Minibinder mutants against a fibrinogen C-terminal domain-containing protein

A leucine on one of the target's helices, ringed by binder side chains, marks this site on a metazoan fibrinogen C-terminal domain-containing protein. All structures and binding effects described here are computed, and none has been measured.

Target sequence: MESDGGGWMVFQRRYNGSEEFYRDWQDYADGFGSIASEFWLGNDLLHNITASHPHKMRVDLEDFEGNSTYAEYTDFSIADAGDFYRLHIAGYSGTAGDSMLGHNGHPFTTKDADHDTSAVNCAVNYRGAWWYTACHKSNLNGAYLGGIHSSYADGIEWFTFRGHYYSLKYTEMKIQPM

Starting 72-residue minibinder: QLEEKKEILESNAKFKKEVDKYAKEYGFDLIKFSLKNLKRLFKYLYVNGFINISKEIYEEQIARVEEALKKQ

Predicted complex (target, then binder):
């Protein structure tokens, strides 16, 4: 009678820019924002959940023109703080295109804790926090810039949906046990 | 710290039943979670209606976690 794979557990939501996402390492570790509104669940909790049982991950995206898309990944987990919440992700499907598999195997970076593969801190340059490389194809914790913007790649971006000059209206990142 | 977690998880039978059901379904090993993570998980479950407990029971269990956190 109960959920047979469970419902989705949301770990990130953006929809109006009310919550500041340009935050320090400790805030991303602990989580911030209102679970009923905009929030990040917290990397420590997300690790504990995804390390204890296999999970798939889903991203739901909307632009300001009424278009909705999604991406799903059959494998999703992050490492503990000792390995910098390193991303494991695989098995893309969906309509949004894949903008996240390229981040597989990379540590998490915040403005005060640079673990990316770039000489510059990608979190500072792209106003967010993510599993940055040098630097990203997705930036869902970026600045809420409200659609088209002239600055490069510092918005809430999913490259294969709206590119690097369009900050999305809505994001939801969520996990479900396999 | 282990004894405090056990008290939080086991002190109220209805709370335990609801949380254990969720944890079993999703494969969580709750005793391995930090107190801070337990607090955040309980809030997530309660606010979103994933556990069916009264506000009084929820608030009591959150208070137990907060008291335990003060002792760390």
């Amino acid at each position: 009678m109960e959920s047979d794979g469970g419902g989705w557990m949301v770990f990130q939501r953006r929809y109006n820019g009310s919550e500041e996402f340009y935050r320090d390492w400790q805030d991303y570790a602990d989580g911030f924002g209102s679970i009923a509104s905009e929030f990040w669940l917290g990397n420590d909790l997300l690790h504990n959940i995804t390390a204890s049982h296999p999970h798939k991950m889903r991203v739901d995206l909307e632009d300001f023109e009424g278009n909705s898309t999604y991406a799903e990944y059959t494998d999703f987990s992050i490492a503990d703080a000792g390995d910098f919440y390193r991303l494991h992700i695989a098995g893309y499907s969906g309509t949004a295109g894949d903008s996240m598999l390229g981040h597989n195997g990379h540590p998490f970076t915040t403005k005060d804790a640079d673990h990316d593969t770039s000489a510059v801190n990608c979190a500072v340059n792209y106003r967010g926090a993510w599993w940055y490389t040098a630097c990203h194809k997705s930036n869902l914790n970026g600045a809420y810039l409200g659609g088209i913007h002239s600055s490069y790649a510092d918005g809430i971006e999913w490259f294969t949906f709206r590119g690097h000059y369009y900050s999305l209206k809505y994001t939801e990142m969520k996990i479900q046990p396999m | 710290q282990l004894e405090e977690k056990k008290e939080i998880l086991e002190s109220n039978a209805k709370f335990k039943k609801e949380v254990d059901k969720y944890a079993k379904e999703y494969g969580f090993d709750l005793i391995k979670f930090s107190l801070k993570n337990l607090k955040r998980l309980f809030k997530y479950l309660y606010v979103n209606g994933f556990i069916n407990i009264s506000k009084e029971i929820y608030e009591e269990q959150i208070a137990r976690v907060e008291e335990a956190l003060k002792k760390q």

That leucine, target Leu45, meets the binder's loop residue Phe33 and its helix 3 residues Asn37, Arg40 and Leu41. Further along helix 3, Lys43 and Tyr44 lie against target Ile35, while Tyr22 and Tyr26 of helix 2 rest on target Met9 and Pro177, respectively. Edits always refer to the binder. Each mutant is built from and compared with the reference, the best design so far, which is initially the starting design.

1. Lys36Ala+Asn37Phe is a far poorer predicted binder. In the reference, binder Lys36 forms a salt bridge with target Asp30, while binder Asn37 sits against target Asp44 and Leu45 and hydrogen-bonds to the Leu45 backbone. Neither replacement can make these polar interactions, and the mutant cannot be placed reliably on the target.

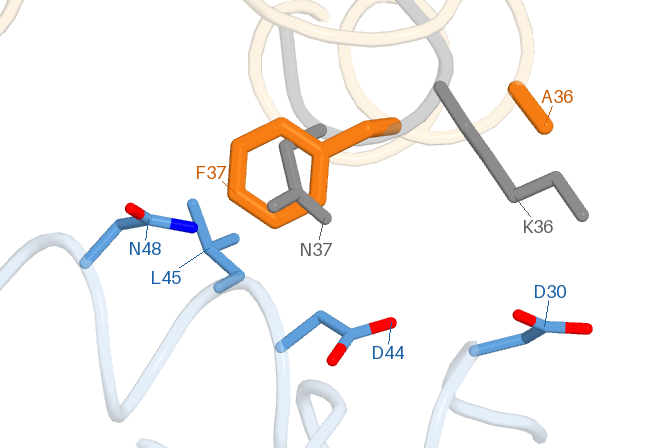
Lys36Ala+Asn37Phe near target Asp30, Asp44, Leu45 and Asn48, with old side chains gray, new ones orange and target residues blue. In every panel, a dashed line is a polar contact in that particular model; the discussion ignores those that don't recur across predictions.

2. Lys36Arg+Tyr44Phe is predicted to bind worse. Arginine keeps the charge facing target Asp30 but changes its geometry. Phenylalanine keeps the ring that covers target Met9 and Ile35 but has no hydroxyl to bond with the target's Val10 backbone. Either difference could matter, and the bound position is too uncertain to tell.

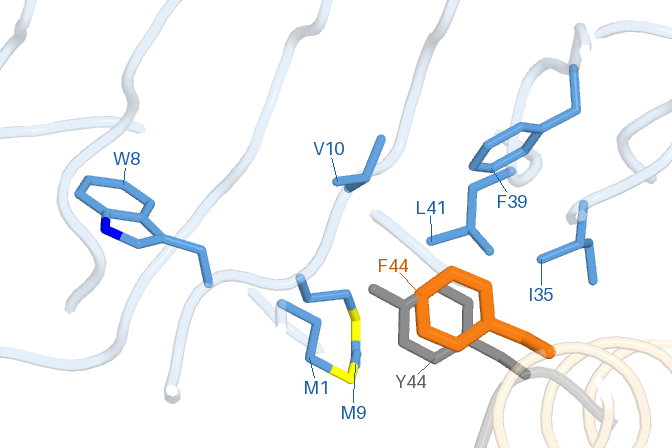
Tyr44Phe among target Met9, Val10, Ile35 and Phe39.

3. With Tyr26Thr+Arg40Phe, the modelled interface deteriorates. In the reference, binder Tyr26 hydrogen-bonds to the backbone of target Gly7, and binder Arg40 to that of target Trp40 and Leu41. Threonine is probably too short to substitute, and a phenyl ring has no hydrogen-bond donor. No dependable binding mode emerges.

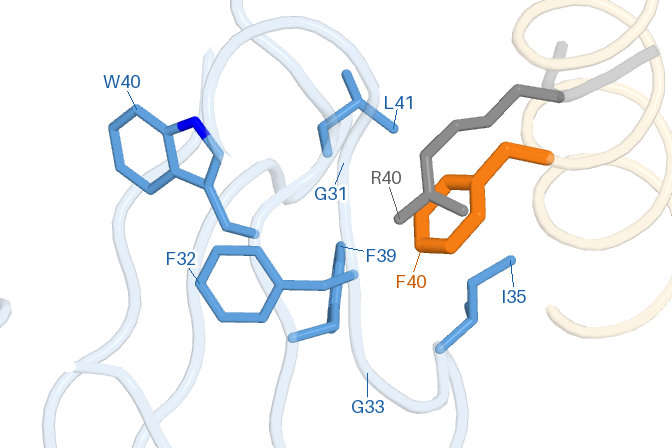
Arg40Phe beside target Gly31, Phe32, Trp40 and Leu41.

4. Gly27Asn+Asn37Trp is much less likely to bind, by the model. The binder's loop glycine only grazes target Ser52 and His53, whereas Asn37 lies directly against a target helix. An indole may be too bulky there, though losing glycine could also strain the loop. The mutant's contacts remain unresolved.

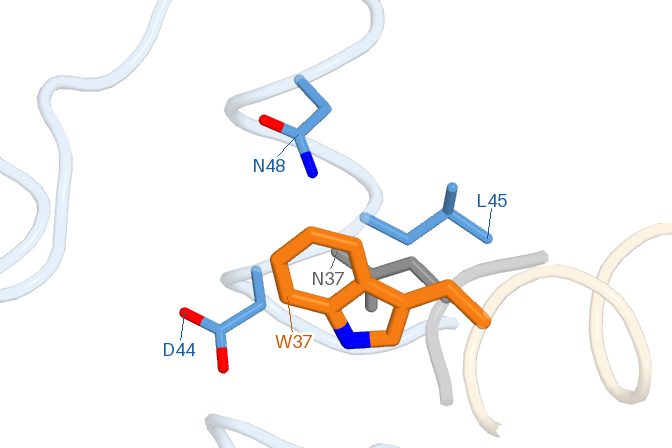
Asn37Trp facing target Asp44, Leu45 and Asn48.

5. Asn37Phe alone is predicted to bind far worse. The model finds no convincing placement, so this edit does large damage even with the binder's Lys36 intact. The space beside target Asp44 and Leu45 appears to suit a small hydrogen-bonding group better than an aromatic ring.

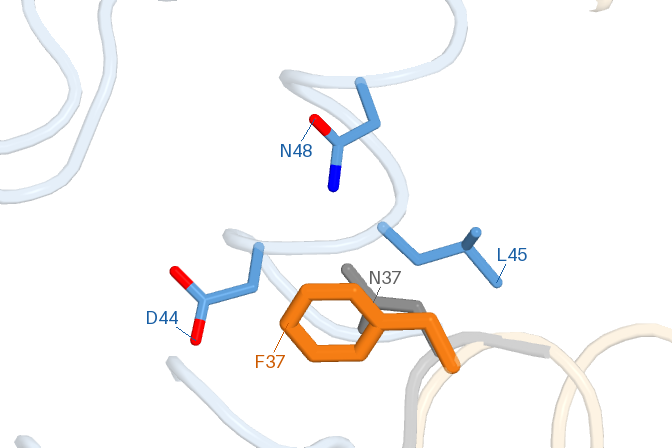
Asn37Phe facing target Asp44, Leu45 and Asn48.

6. Asn37Arg+Arg40Gln gives a much poorer predicted binder. Both helix 3 positions stay polar, yet the docking becomes uncertain. Arginine may crowd target Asp44 and Leu45 despite its complementary charge, and glutamine may fall short of the target backbone at Trp40 and Leu41.

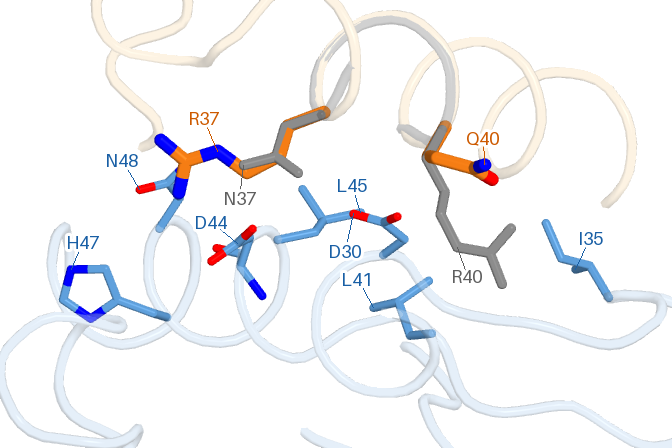
Asn37Arg+Arg40Gln overlaid on the reference pose, near target Asp30, Leu41, Asp44 and Leu45.

7. Under Arg40Lys, the modelled interface deteriorates sharply. The charge is retained, but the complex is no longer well defined. Arginine's flat guanidinium can donate hydrogen bonds in several directions, and lysine's amine probably cannot reproduce its hold on the backbone of target Trp40 and Leu41.

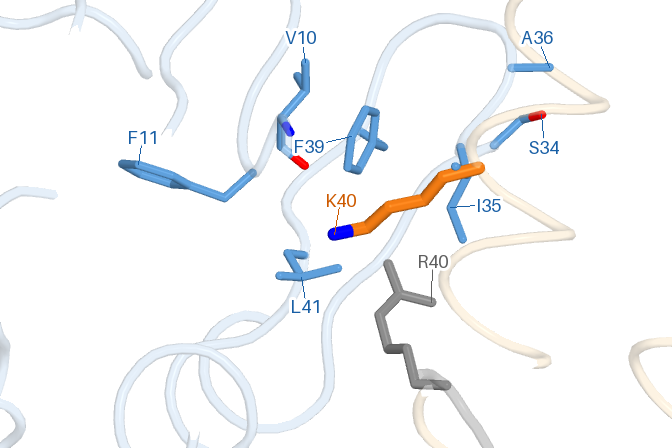
Arg40Lys overlaid on the reference pose, near target Val10, Ile35, Phe39 and Leu41.

8. Phe33Asp+Lys36Ser is far less likely to bind, by the model. A carboxylate replaces the ring lying on target Leu45 and Asn48, and serine cannot form the salt bridge to target Asp30. Lost hydrophobic cover and lost charge pairing are both plausible causes, with no trustworthy structure to separate them.

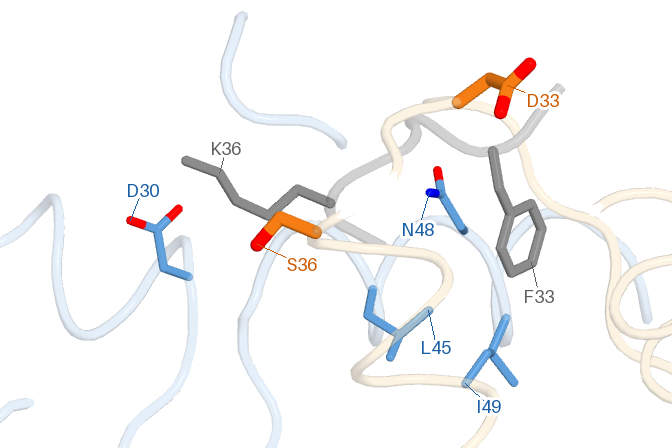
Phe33Asp+Lys36Ser beside target Asp30, Leu45, Asn48 and Ile49.

9. Phe28Trp+Lys36Tyr is predicted to bind much worse. The binder loop residue resting on target Ile49 grows larger, and target Asp30 again loses its charged partner. Crowding at the loop may contribute, but the mutant's placement is unreliable and neither edit is tested alone.

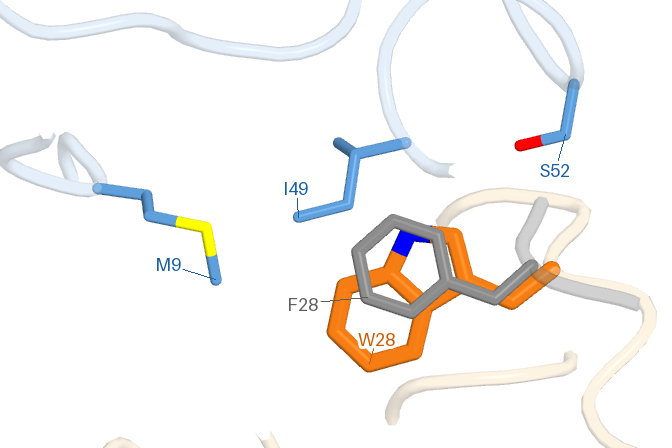
Phe28Trp overlaid on the reference pose, near target Met9, Ile49 and Ser52.

10. Arg40Val+Tyr44Leu is a poorer predicted binder. Valine touches target Leu41 and Leu45, and leucine touches target Met9, Ile35 and Leu41, but the hydrogen bonds from both positions to the target backbone disappear. Binder Asn37 also loses its backbone bond and its contact with target Asp44. Hydrophobic packing apparently does not make up for these losses.

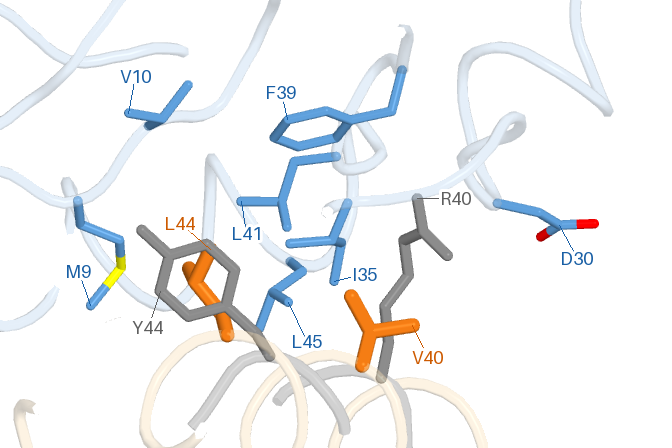
Arg40Val+Tyr44Leu among target Met9, Val10, Ile35, Leu41 and Leu45.

11. By the model, Phe28Pro+Phe33Lys is much less likely to bind. The binder loop gives up the rings covering target Leu45, Asn48 and Ile49, and no clear bound arrangement remains. Proline may distort the loop, while lysine would bring a charge to a largely nonpolar patch.

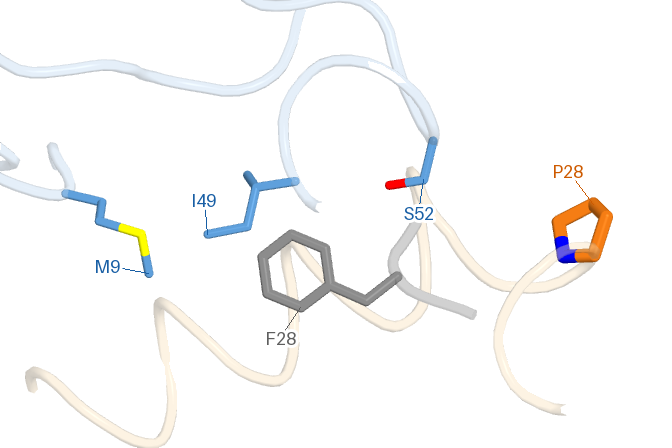
Phe28Pro overlaid on the reference pose, near target Met9, Ile49 and Ser52.

12. Phe28Val is predicted to bind far better and becomes the reference. Where phenylalanine presses on target Ile49, valine only brushes target Asn48, Ile49 and Ser52. Binder Tyr44 gains contact with target Phe39, while binder Tyr22 leaves target Met9 and binder Asn37 loses its backbone bond. These contacts do not explain so large a gain, though a smaller loop residue may let the binder seat more comfortably.

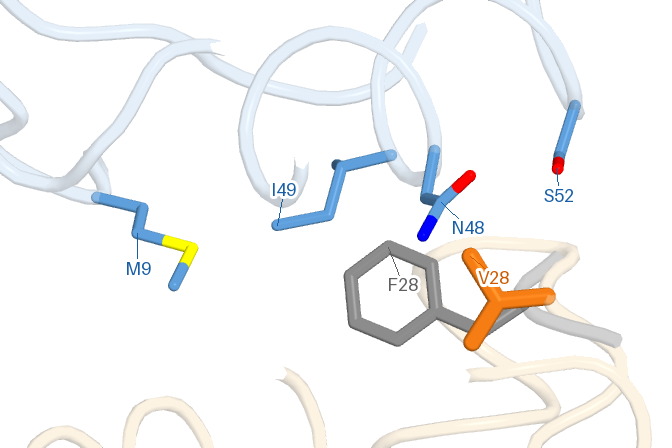
Phe28Val beside target Met9, Asn48, Ile49 and Ser52.

13. With Gly27Gln+Arg40Asn, the modelled interface deteriorates greatly. In the reference, binder Arg40 now bonds to the backbone of target Phe32 as well as Trp40 and Leu41. Asparagine is probably too short to span that loop, although the glycine edit may share responsibility and the mutant's position is uncertain.

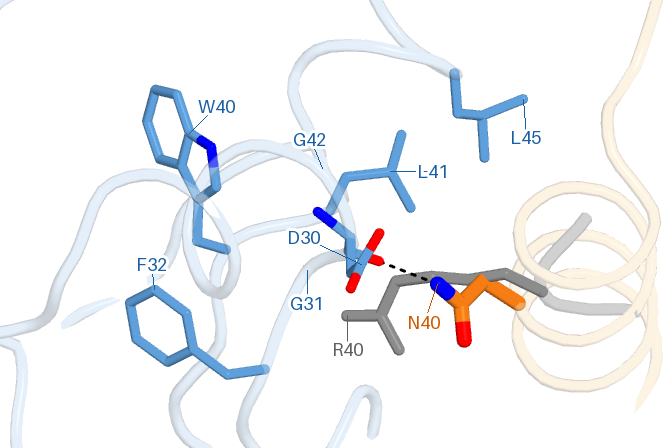
Arg40Asn beside target Gly31, Phe32, Trp40, Leu41 and Leu45.

14. Glu25Lys+Asn37Asp is predicted to bind about as well as the reference and is not carried forward. On helix 2, lysine trades glutamate's contact with target Gly6 for glancing ones with Gly7 and Pro177. Aspartate keeps asparagine's shape and packing and hydrogen-bonds to target Asn48, which may offset its proximity to the negative target Asp44.

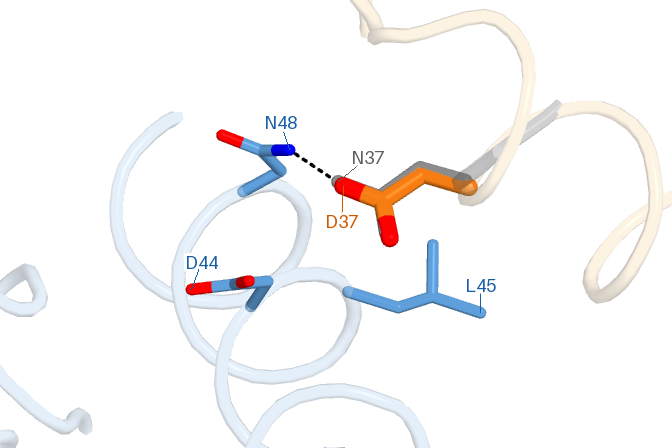
Asn37Asp facing target Asp44, Leu45 and Asn48.

15. Val28Thr+Val47Tyr is a much poorer predicted binder. Threonine still skims target Ile49 and Ser52, and tyrosine on helix 3 meets target Ile35 as valine does, but binder Lys43 loses its contact with Ile35. The larger ring might displace it, though such modest changes hardly account for the size of the drop.

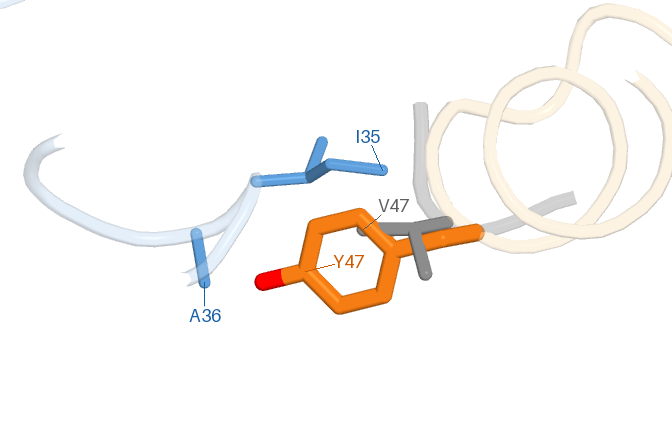
Val47Tyr beside target Ile35 and Ala36.

16. With Tyr26Trp+Asn37Asp, the modelled interface improves, and both edits enter the reference. Tryptophan gives up tyrosine's bond to target Gly7, keeps contact with target Met9, His55 and Pro177, and extends to Ile175 and Gln176. Binder Tyr22 returns to target Met9, and Asp37 behaves as in mutant 14. A broader ring plausibly suits these target strands, but neither edit is isolated.

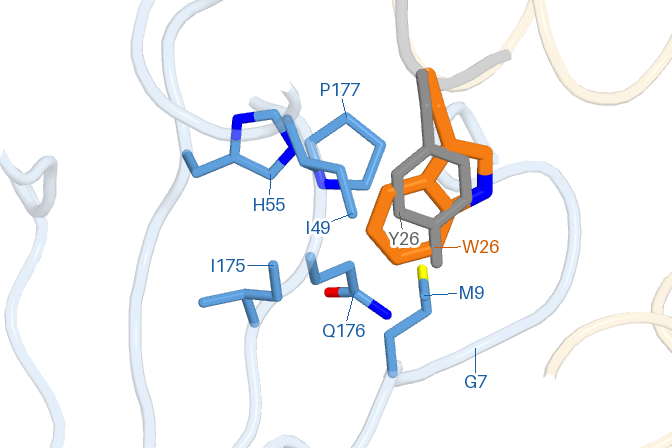
Tyr26Trp among target Met9, His55, Ile175, Gln176 and Pro177.

17. Asp37Asn+Asn48Thr is a better predicted binder and takes over as the reference. Restoring asparagine removes the like charge beside target Asp44, adds a hydrogen bond to that residue's backbone and keeps the one to target Asn48. The binder's new Thr48, on helix 3, only grazes target Asp4 and Ile35, while binder Val47 and Phe50 gain contact with target Ile35 and Trp8, respectively. Either edit, or both, could be responsible.

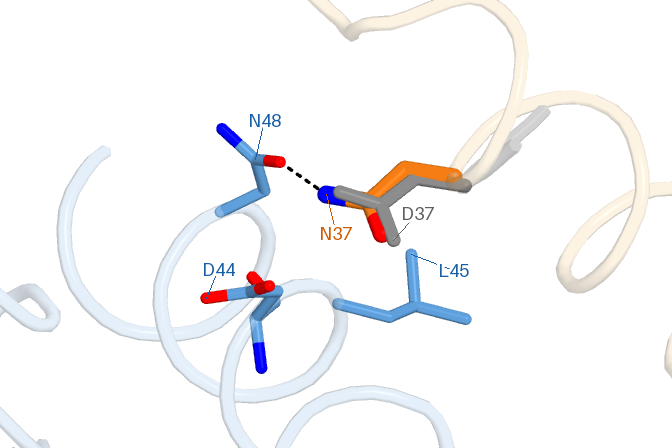
Asp37Asn facing target Asp44, Leu45 and Asn48.

18. Trp26Ile+Arg40Leu is predicted to bind far worse. Of the broad target surface under tryptophan, isoleucine reaches only Pro177. Leucine keeps contact with target Leu45 but loses Gly31 and the backbone bonds to target Trp40 and Leu41. Binder Phe50 also leaves target Met9, and closer contact between binder Val28 and target Ser52 seems to offer little compensation.

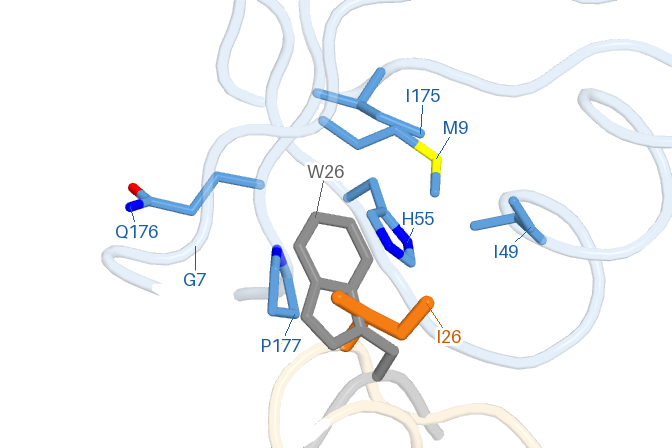
Trp26Ile among target Met9, His55, Ile175, Gln176 and Pro177.

The best design overall is mutant 17, which differs from the start by Tyr26Trp+Phe28Val+Asn48Thr. It is a far better predicted binder than the starting design, and its interface is modelled with confidence.

Final sequence: QLEEKKEILESNAKFKKEVDKYAKEWGVDLIKFSLKNLKRLFKYLYVTGFINISKEIYEEQIARVEEALKKQ

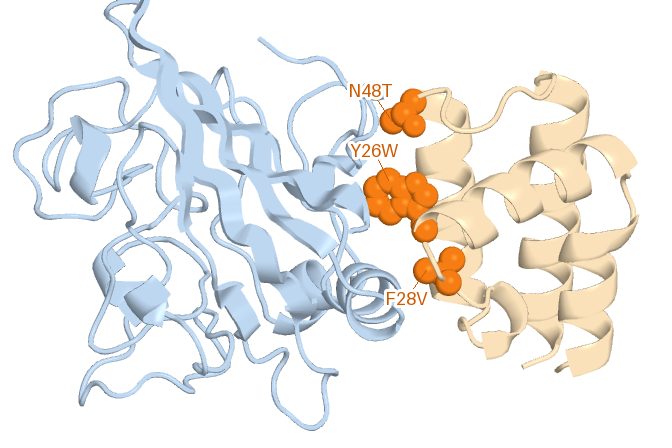
The final complex, with the target pale blue, the binder pale orange and side chains that differ from the start as orange spheres.

The predictions favor a binder whose helix 3 hydrogen-bonds to the target backbone while covering nearby hydrophobic side chains. Binder position 40 calls for arginine, which even lysine cannot replace. Position 37 suits a small polar residue, with asparagine in the best design and aspartate tolerated. Paired edits give less direct support for binder Tyr44, whose ring covers target Met9 and Ile35 while it bonds to the Val10 backbone, and for binder Lys36 opposite target Asp30.

On helix 2 and the following loop, the model favors hydrophobic side chains of matched size: a broad aromatic at 26 over the target strands, a compact valine at 28 beside target Ile49, and phenylalanine at 33 on target Leu45. Of these, only valine is tested alone. The predictions argue against bulky residues at 37 and replacements for Arg40, and, on paired evidence, against charge at 33, smaller side chains at 26 and loss of the hydroxyl at 44.